The surface covered by this binder is a stretch of β-strands, bordered by loops and short helices, on a Zn-ribbon domain-containing OB-fold protein from Halomicroarcula marina. It offers exposed backbone, threonines and hydrophobic side chains, with charged residues around them.

Target sequence: MSPDQDQRRGHDAFLDAVDADDAFYVECSNGHGSLPPRRACPHCGDQQLAERSLPETGRVQAHTVVHVPTEEFAGRAPYVTAIADFGPVTLTGLVVDSRAEDVENGMTVAVDTDETPEGDTSALVFVPR

Starting minibinder, 76 residues: VRIYREDGRLWVEITDKNGRTVRFEINSEITAAWAFFNGRPMEFIVERLSDGTFLLTMRRQFEEPLWTLRVREEPQ

Predicted starting complex, target first:
């Protein structure tokens, strides 16, 4: 398995990595995970940062229903977003393939991508497992 | 930014430069939402503080926060 380069940065690069089944996070020398790296670990200030593979699944810690003007997300609002704990990091994403009332804290999810309503970028989504 | 109660439930409402809103319920110690805001996908993170106020952070996901605000619930 070829290692990915350490230049991957930002939202679009992470989503491309998810699409390639190569989702990642950054780990400092003290073992703290984060995304994306800044100049230093946001938990302890360590500046030695390395890329690691994101665990395959995480657990929903919190979720809420989001309301937006319908013209921005025509036909897709309201929708559920969640914070999910993947161990080293937590992520925010839209919960798909589930009814809003069926989303629960503690639920197991995997990362995937979906197109935004505007079609010019992808969104991070959580798929129930 | 407004934090208010409606029918006993706590809500945050964030308005962009064009007058458009993102609205979601605050229902956890940390609550997060993702939405288009000013034409870009944005993450909003609301943390309940021990003094009864809230810390609201907006960022593009996987990037540094654009801003963080301390916000109080509106009086009824």
């Amino acid at each position: 398995m070829s290692p990915d380069q350490d230049q991957r940065r930002g939202h679009d690069a992470f989503l491309d990595a998810v699409d390639a089944d190569d989702a990642f996070y950054v780990e400092c020398s003290n073992g703290h995970g984060s995304l994306p790296p800044r100049r230093a670990c946001p938990h302890c200030g360590d500046q030695q940062l390395a890329e690691r593979s994101l665990p395959e699944t995480g657990r929903v810690q919190a979720h809420t229903v989001v309301h937006v003007p319908t013209e921005e997300f025509a036909g897709r609002a309201p929708y559920v977003t969640a914070i999910a704990d993947f161990g080293p990091v937590t992520l925010t994403g839209l919960v798909v393939d589930s009814r809003a009332e069926d989303v629960e804290n503690g639920m197991t999810v995997a990362v995937d991508t979906d197109e935004t309503p505007e079609g010019d970028t992808s969104a991070l989504v959580f798929v129930p497992r | 930014v407004r934090i208010y109660r409606e029918d006993g439930r706590l809500w945050v409402e964030i308005t962009d430069k064009n007058g458009r809103t993102v609205r979601f319920e605050i229902n956890s110690e940390i609550t997060a939402a993702w939405a288009f805001f000013n034409g870009r996908p944005m993450e909003f993170i609301v943390e309940r503080l021990s003094d009864g106020t809230f810390l609201l952070t907006m960022r593009r996901q996987f990037e540094e926060p654009l801003w963080t605000l301390r916000v109080r619930e509106e009086p009824q």

All structures and binding effects described here come from computation, and none has been measured.

At the start, the binder's third strand hydrogen-bonds to target T64 and H67, and its fourth strand makes backbone hydrogen bonds to target Y79 and T81. Binder E43, on the fifth strand, meets target T92, while the binder loop from R60 to E64 lies against a patch that includes target H11, D12, F14 and R38. Each step makes one edit to the best design so far.

The first step, W34->L on the binder's fourth strand, is predicted to improve binding. The tryptophan lies against target L94, T116 and A123, whereas leucine settles on T92 and G93 and keeps the backbone hydrogen bond to Y79. Binder F36 leaves target E118 for L94 and A123, and target H11 gains a contact with binder P41 while losing its hydrogen bond to binder R60. A smaller hydrophobic group may sit more comfortably against the target strand. The edit is carried forward.

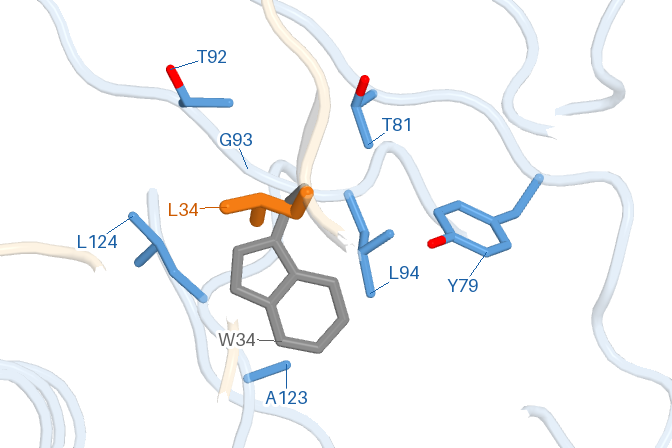
W34->L near target Y79, T92, G93, L94 and A123, with the old side chain in gray, the new one in orange and target residues in blue. The close-ups each come from a single predicted structure, whose polar contacts are dashed; the text goes by what most predictions agree on, which may be fewer bonds.

With L69->V, on the binder's seventh strand, computed binding stays about the same. Neither side chain makes lasting contact with the target, which probably explains why shortening it matters little. L69 stays.

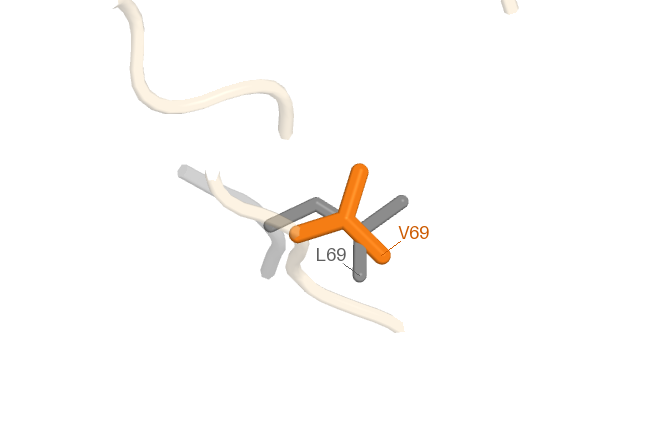
L69->V, with no target residue close enough to be drawn.

P41->L, on the binder's fifth strand, is expected to help. Proline touches target H11, while leucine reaches target A123, and binder F36 withdraws from target L94 and A123. In the binder loop, R60 gains packing against target H11 and a salt bridge to D12, and Q61 comes to rest on target T92. Leucine generally suits a strand better than proline, so the benefit could come from the backbone, the new hydrophobic contact or the loop. The design with L34 and L41 becomes the best so far.

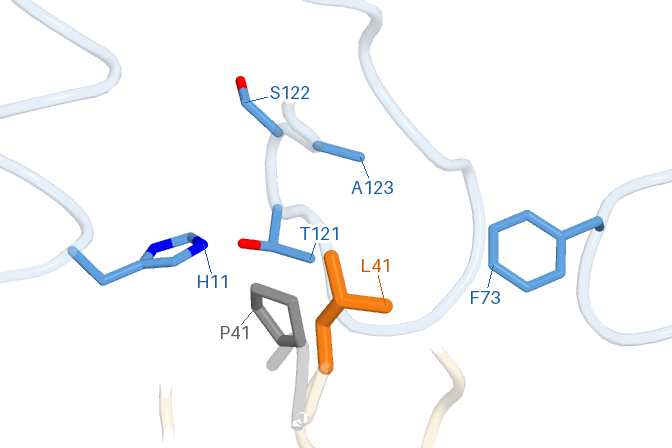
P41->L with target H11, F73, T121, S122 and A123.

Next, L34->I leaves predicted binding essentially unchanged. Binder L34 now touches target T92, G93 and L94; isoleucine trades G93 for T81 and retains the backbone bond to Y79. The site seems to accept either shape of medium aliphatic side chain. Leucine is kept.

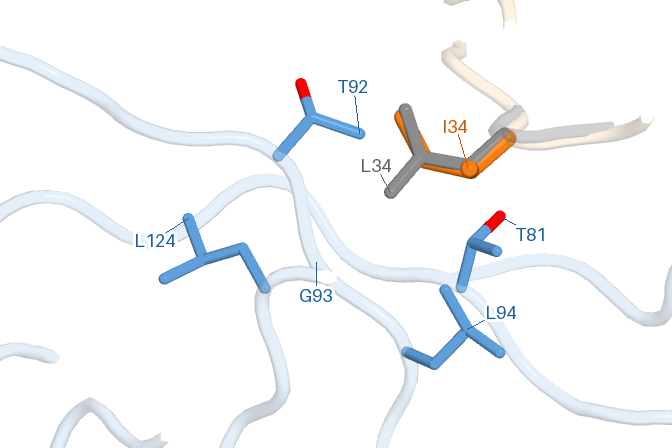
L34->I with target T81, T92, G93, L94 and L124.

At the same binder position, L34->R makes computed binding go down. Arginine adds hydrogen bonds to target T81 and to the backbone of T92 and L124, but gives up packing on T92 and G93. Binder Q61 also stops packing against target T92. The added bonds probably do not repay the cost of taking a charge out of water into a site suited to leucine, and the edit is dropped.

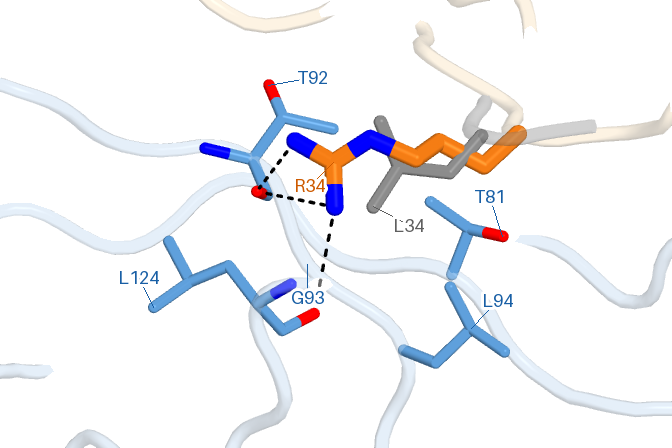
L34->R with target T81, T92, G93, L94 and L124.

W11->Q, on the binder's second strand, makes little difference by the model. The tryptophan ring rests on target H67, and glutamine finds no stable partner. Binder R23 takes up packing against that histidine, which may compensate. W11 remains.

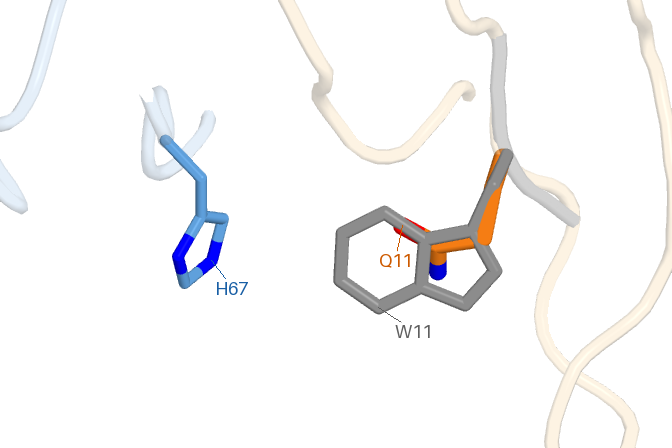
W11->Q beside target H67.

One position along, V12->L is expected to be neutral. Neither valine nor leucine engages the target in a sustained way, so the extra carbon has no evident role at the interface. The binder keeps V12.

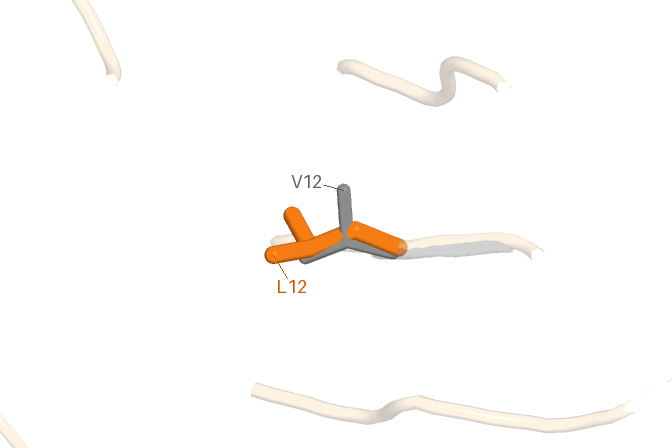
V12->L, with no target residue near enough to show.

A33->L, on the binder's fourth strand, is predicted to impair binding. Alanine only grazes target V66 and T81, and leucine adds no more than glancing contact with T64 and Y79. Binder L34 gains contacts with target T81, but binder W11 and F24 lose their packing on target H67 and V66, and the backbone bond between binder R23 and target H67 disappears. The extra bulk seems to pry the neighbouring strands away from the target. A33 is retained.

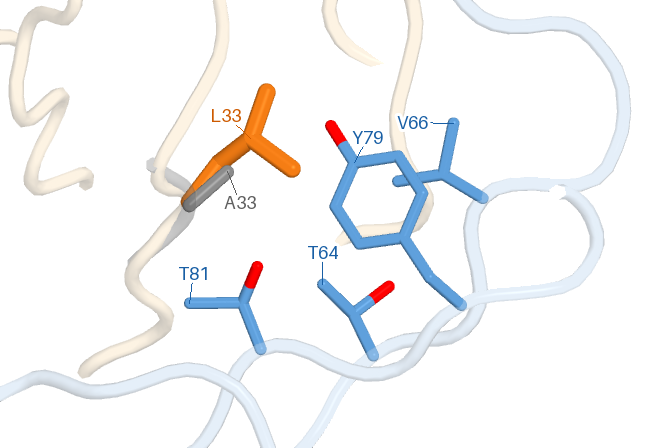
A33->L among target T64, V66, Y79 and T81.

With Q61->Y in the binder loop, the design is less likely to bind, by the model. Tyrosine preserves glutamine's packing on target T92 and the hydrogen bond to its backbone, and also reaches L124. Binder F62 picks up target P36, but binder R60 loses its hold on target H11 and D12. That loss may outweigh the new packing, and Q61 stays.

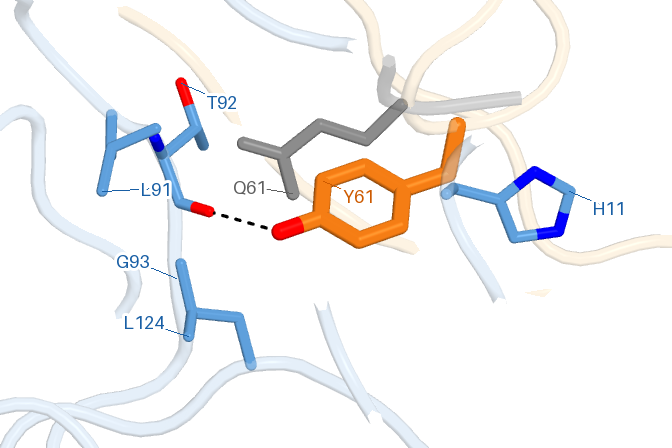
Q61->Y with target H11, L91, T92, G93 and L124.

F36->G, on the binder's fourth strand, is expected to hurt. The phenyl ring lies among target E72, F73, T116, E118 and T121. Glycine offers only a backbone hydrogen bond to E118, and the binder shifts on the target. Lost packing and a more flexible strand could both contribute. The edit is not kept.

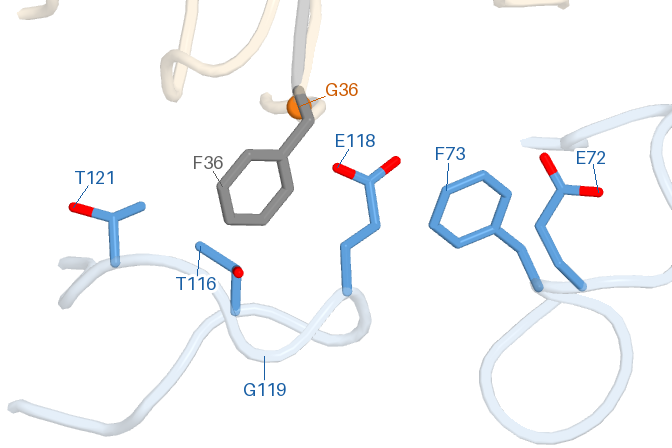
F36->G with target E72, F73, T116, E118 and T121.

After N27->Y, in the loop between the binder's third and fourth strands, computed binding goes down sharply. Asparagine hydrogen-bonds to the backbone of target H63; tyrosine instead lies against A62, H63 and T64. Binder I30 and T31 come away from target I83 and T64, and binder A32 loses its backbone bond to target T81. New packing by binder R20, R23 and A33 does not make up for this. The small polar residue probably seats the turn so that the fourth strand can meet the target. N27 is retained.

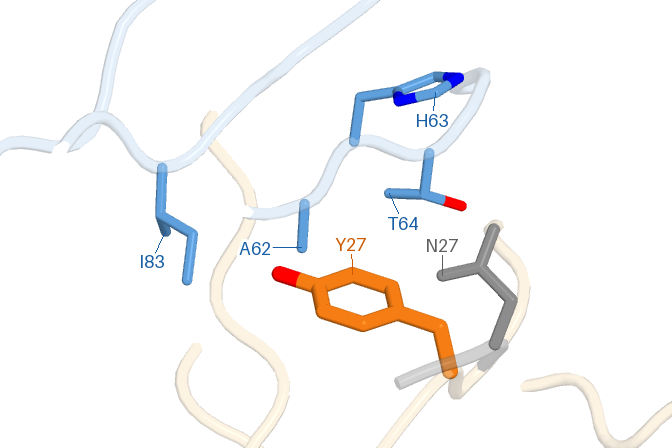
N27->Y beside target A62, H63, T64 and I83.

E43->G, on the binder's fifth strand, is expected to give a weaker binder. Glutamate both hydrogen-bonds to target T92 and rests against it, and glycine does neither. Binder Q61 also leaves target T92 for the backbone of S122 and L124, and binder R60 loses its salt bridge to target D12. The glutamate, which stays, may help to organize the loop as well as making its own contact.

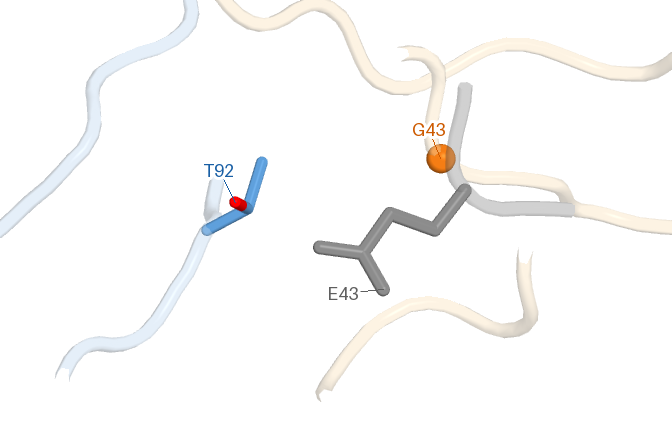
E43->G next to target T92.

A35->L, on the binder's fourth strand, lowers computed binding. Alanine just brushes target V68 and Y79. Leucine makes firmer contact, with target V66, but binder I30 loses target I83. As at position 33, a larger group may disturb how the strand lies, although these modest contact changes do not settle the cause. The alanine is kept.

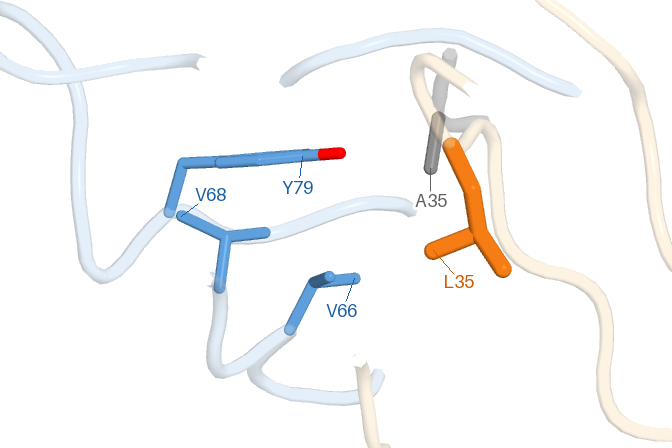
A35->L among target V66, V68 and Y79.

F36->L leaves the design about as likely to bind, by the model. Of the target residues around the binder's phenyl ring, leucine keeps only E118, so the contacts alone do not explain the tolerance. Taken with the glycine result, it suggests that a sizeable side chain matters here more than the ring itself. F36 remains.

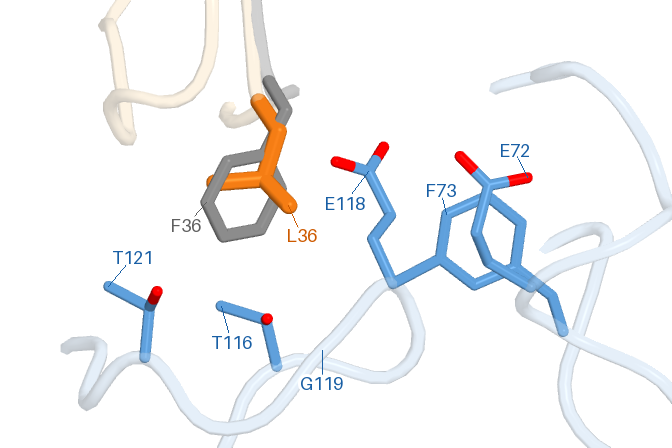
F36->L with target E72, F73, T116, E118 and T121.

In the binder loop, E64->Q has no appreciable effect on predicted binding. The salt bridge to target R38 is lost, and glutamine forms nothing lasting in its place. Ion pairs exposed to water often contribute little, which may be the case here. E64 stays.

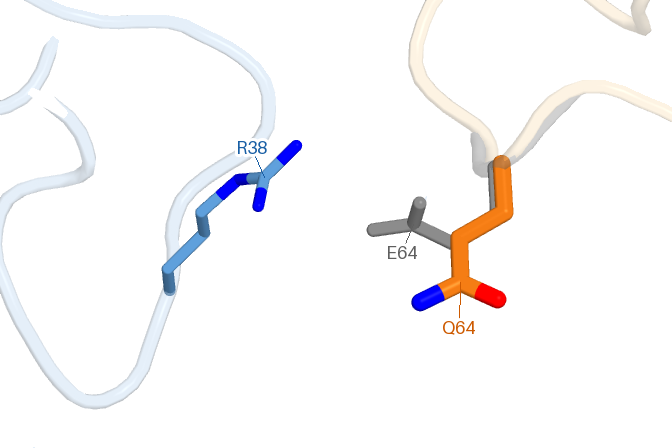
E64->Q beside target R38.

E43->H is predicted to impair binding. Histidine still lies against target T92 but lacks glutamate's hydrogen bond to it. As with glycine, binder Q61 moves its hydrogen bonding from target T92 to S122 and L124, and binder R60 loses target D12, this time along with H11. Filling the space is apparently not enough without the polar interaction. The edit is dropped.

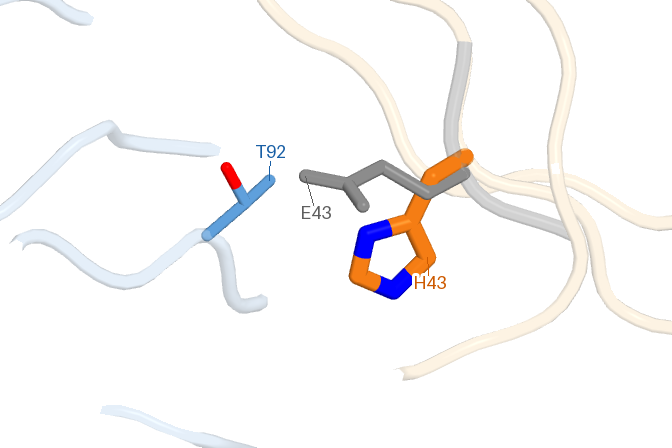
E43->H next to target T92.

With F36->Y, computed binding holds roughly level. The binder's ring stays against target E72, F73, T116 and E118, losing T121 and gaining a hydrogen bond to T116. That bond may do little more than replace one to water. Phenylalanine is kept.

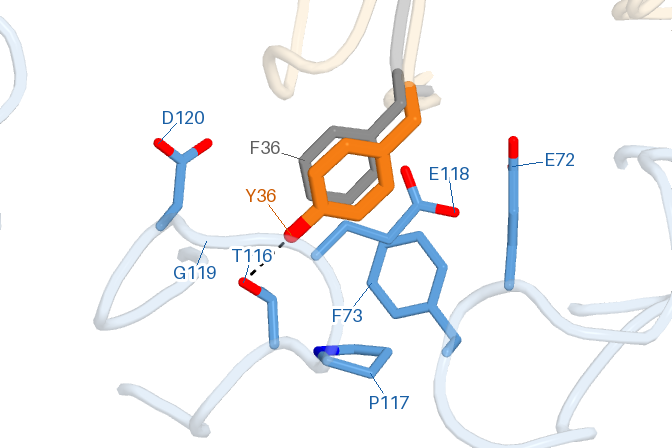
F36->Y with target E72, F73, T116, P117 and E118.

E64->W is expected neither to help nor to hurt. Tryptophan packs against target R38 where glutamate forms a salt bridge, and binder F62 gains contact with target G10. As with glutamine, the position seems indifferent to how, or whether, it meets the arginine. The edit is not carried forward.

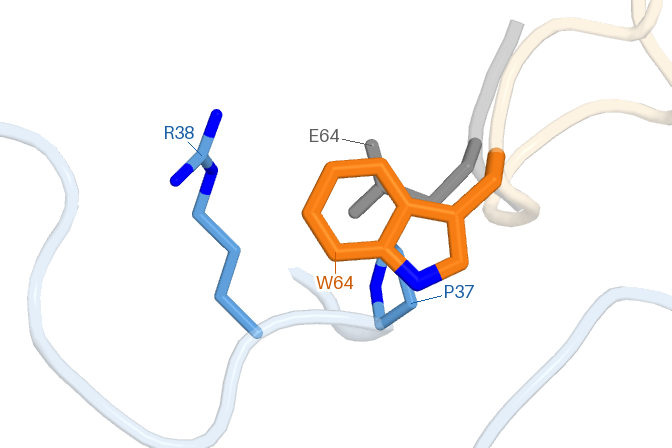
E64->W beside target P37 and R38.

The best design overall carries W34->L and P41->L. It is expected to be a much stronger binder than the starting design, and its interface is predicted with confidence.

Final sequence: VRIYREDGRLWVEITDKNGRTVRFEINSEITAALAFFNGRLMEFIVERLSDGTFLLTMRRQFEEPLWTLRVREEPQ

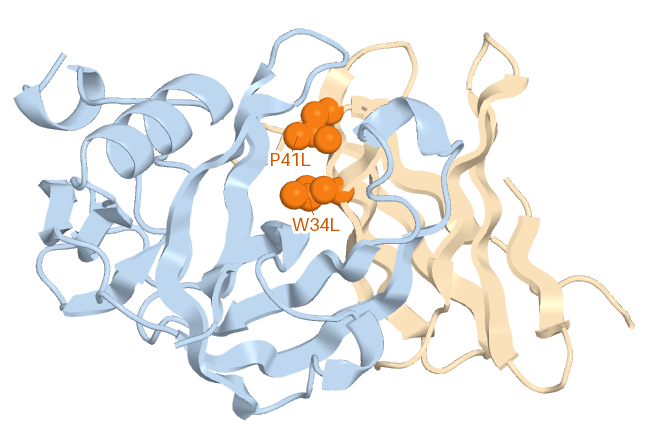
The whole final complex, with the target in pale blue, the binder in pale orange and the side chains changed by W34->L and P41->L as orange spheres.

For this target, the predictions favor a binder whose strands lie close enough to keep their backbone hydrogen bonds to target T64, H67, Y79 and T81. They favor leucine or isoleucine at binder position 34, over target T92 and L94, and leucine rather than proline at 41, facing target A123. Binder position 36 does well with phenylalanine, tyrosine or leucine, while 33 and 35 do better with alanine than with leucine. The polar contacts to preserve are binder N27 with the backbone of target H63, and binder E43 and Q61 with target T92. Binder R60 against target H11 and D12 probably belongs with them, though no edit tests it directly.

The modelled results argue most strongly against tyrosine at binder position 27, and also against tryptophan or arginine at 34, glycine at 36, glycine or histidine at 43, and tyrosine at 61. Binder positions 11, 12, 64 and 69 tolerate the edits tried, with no predicted gain. Overall, the predictions favor side chains that leave the strand pairing and the loop's polar contacts intact over larger ones that add packing at their expense.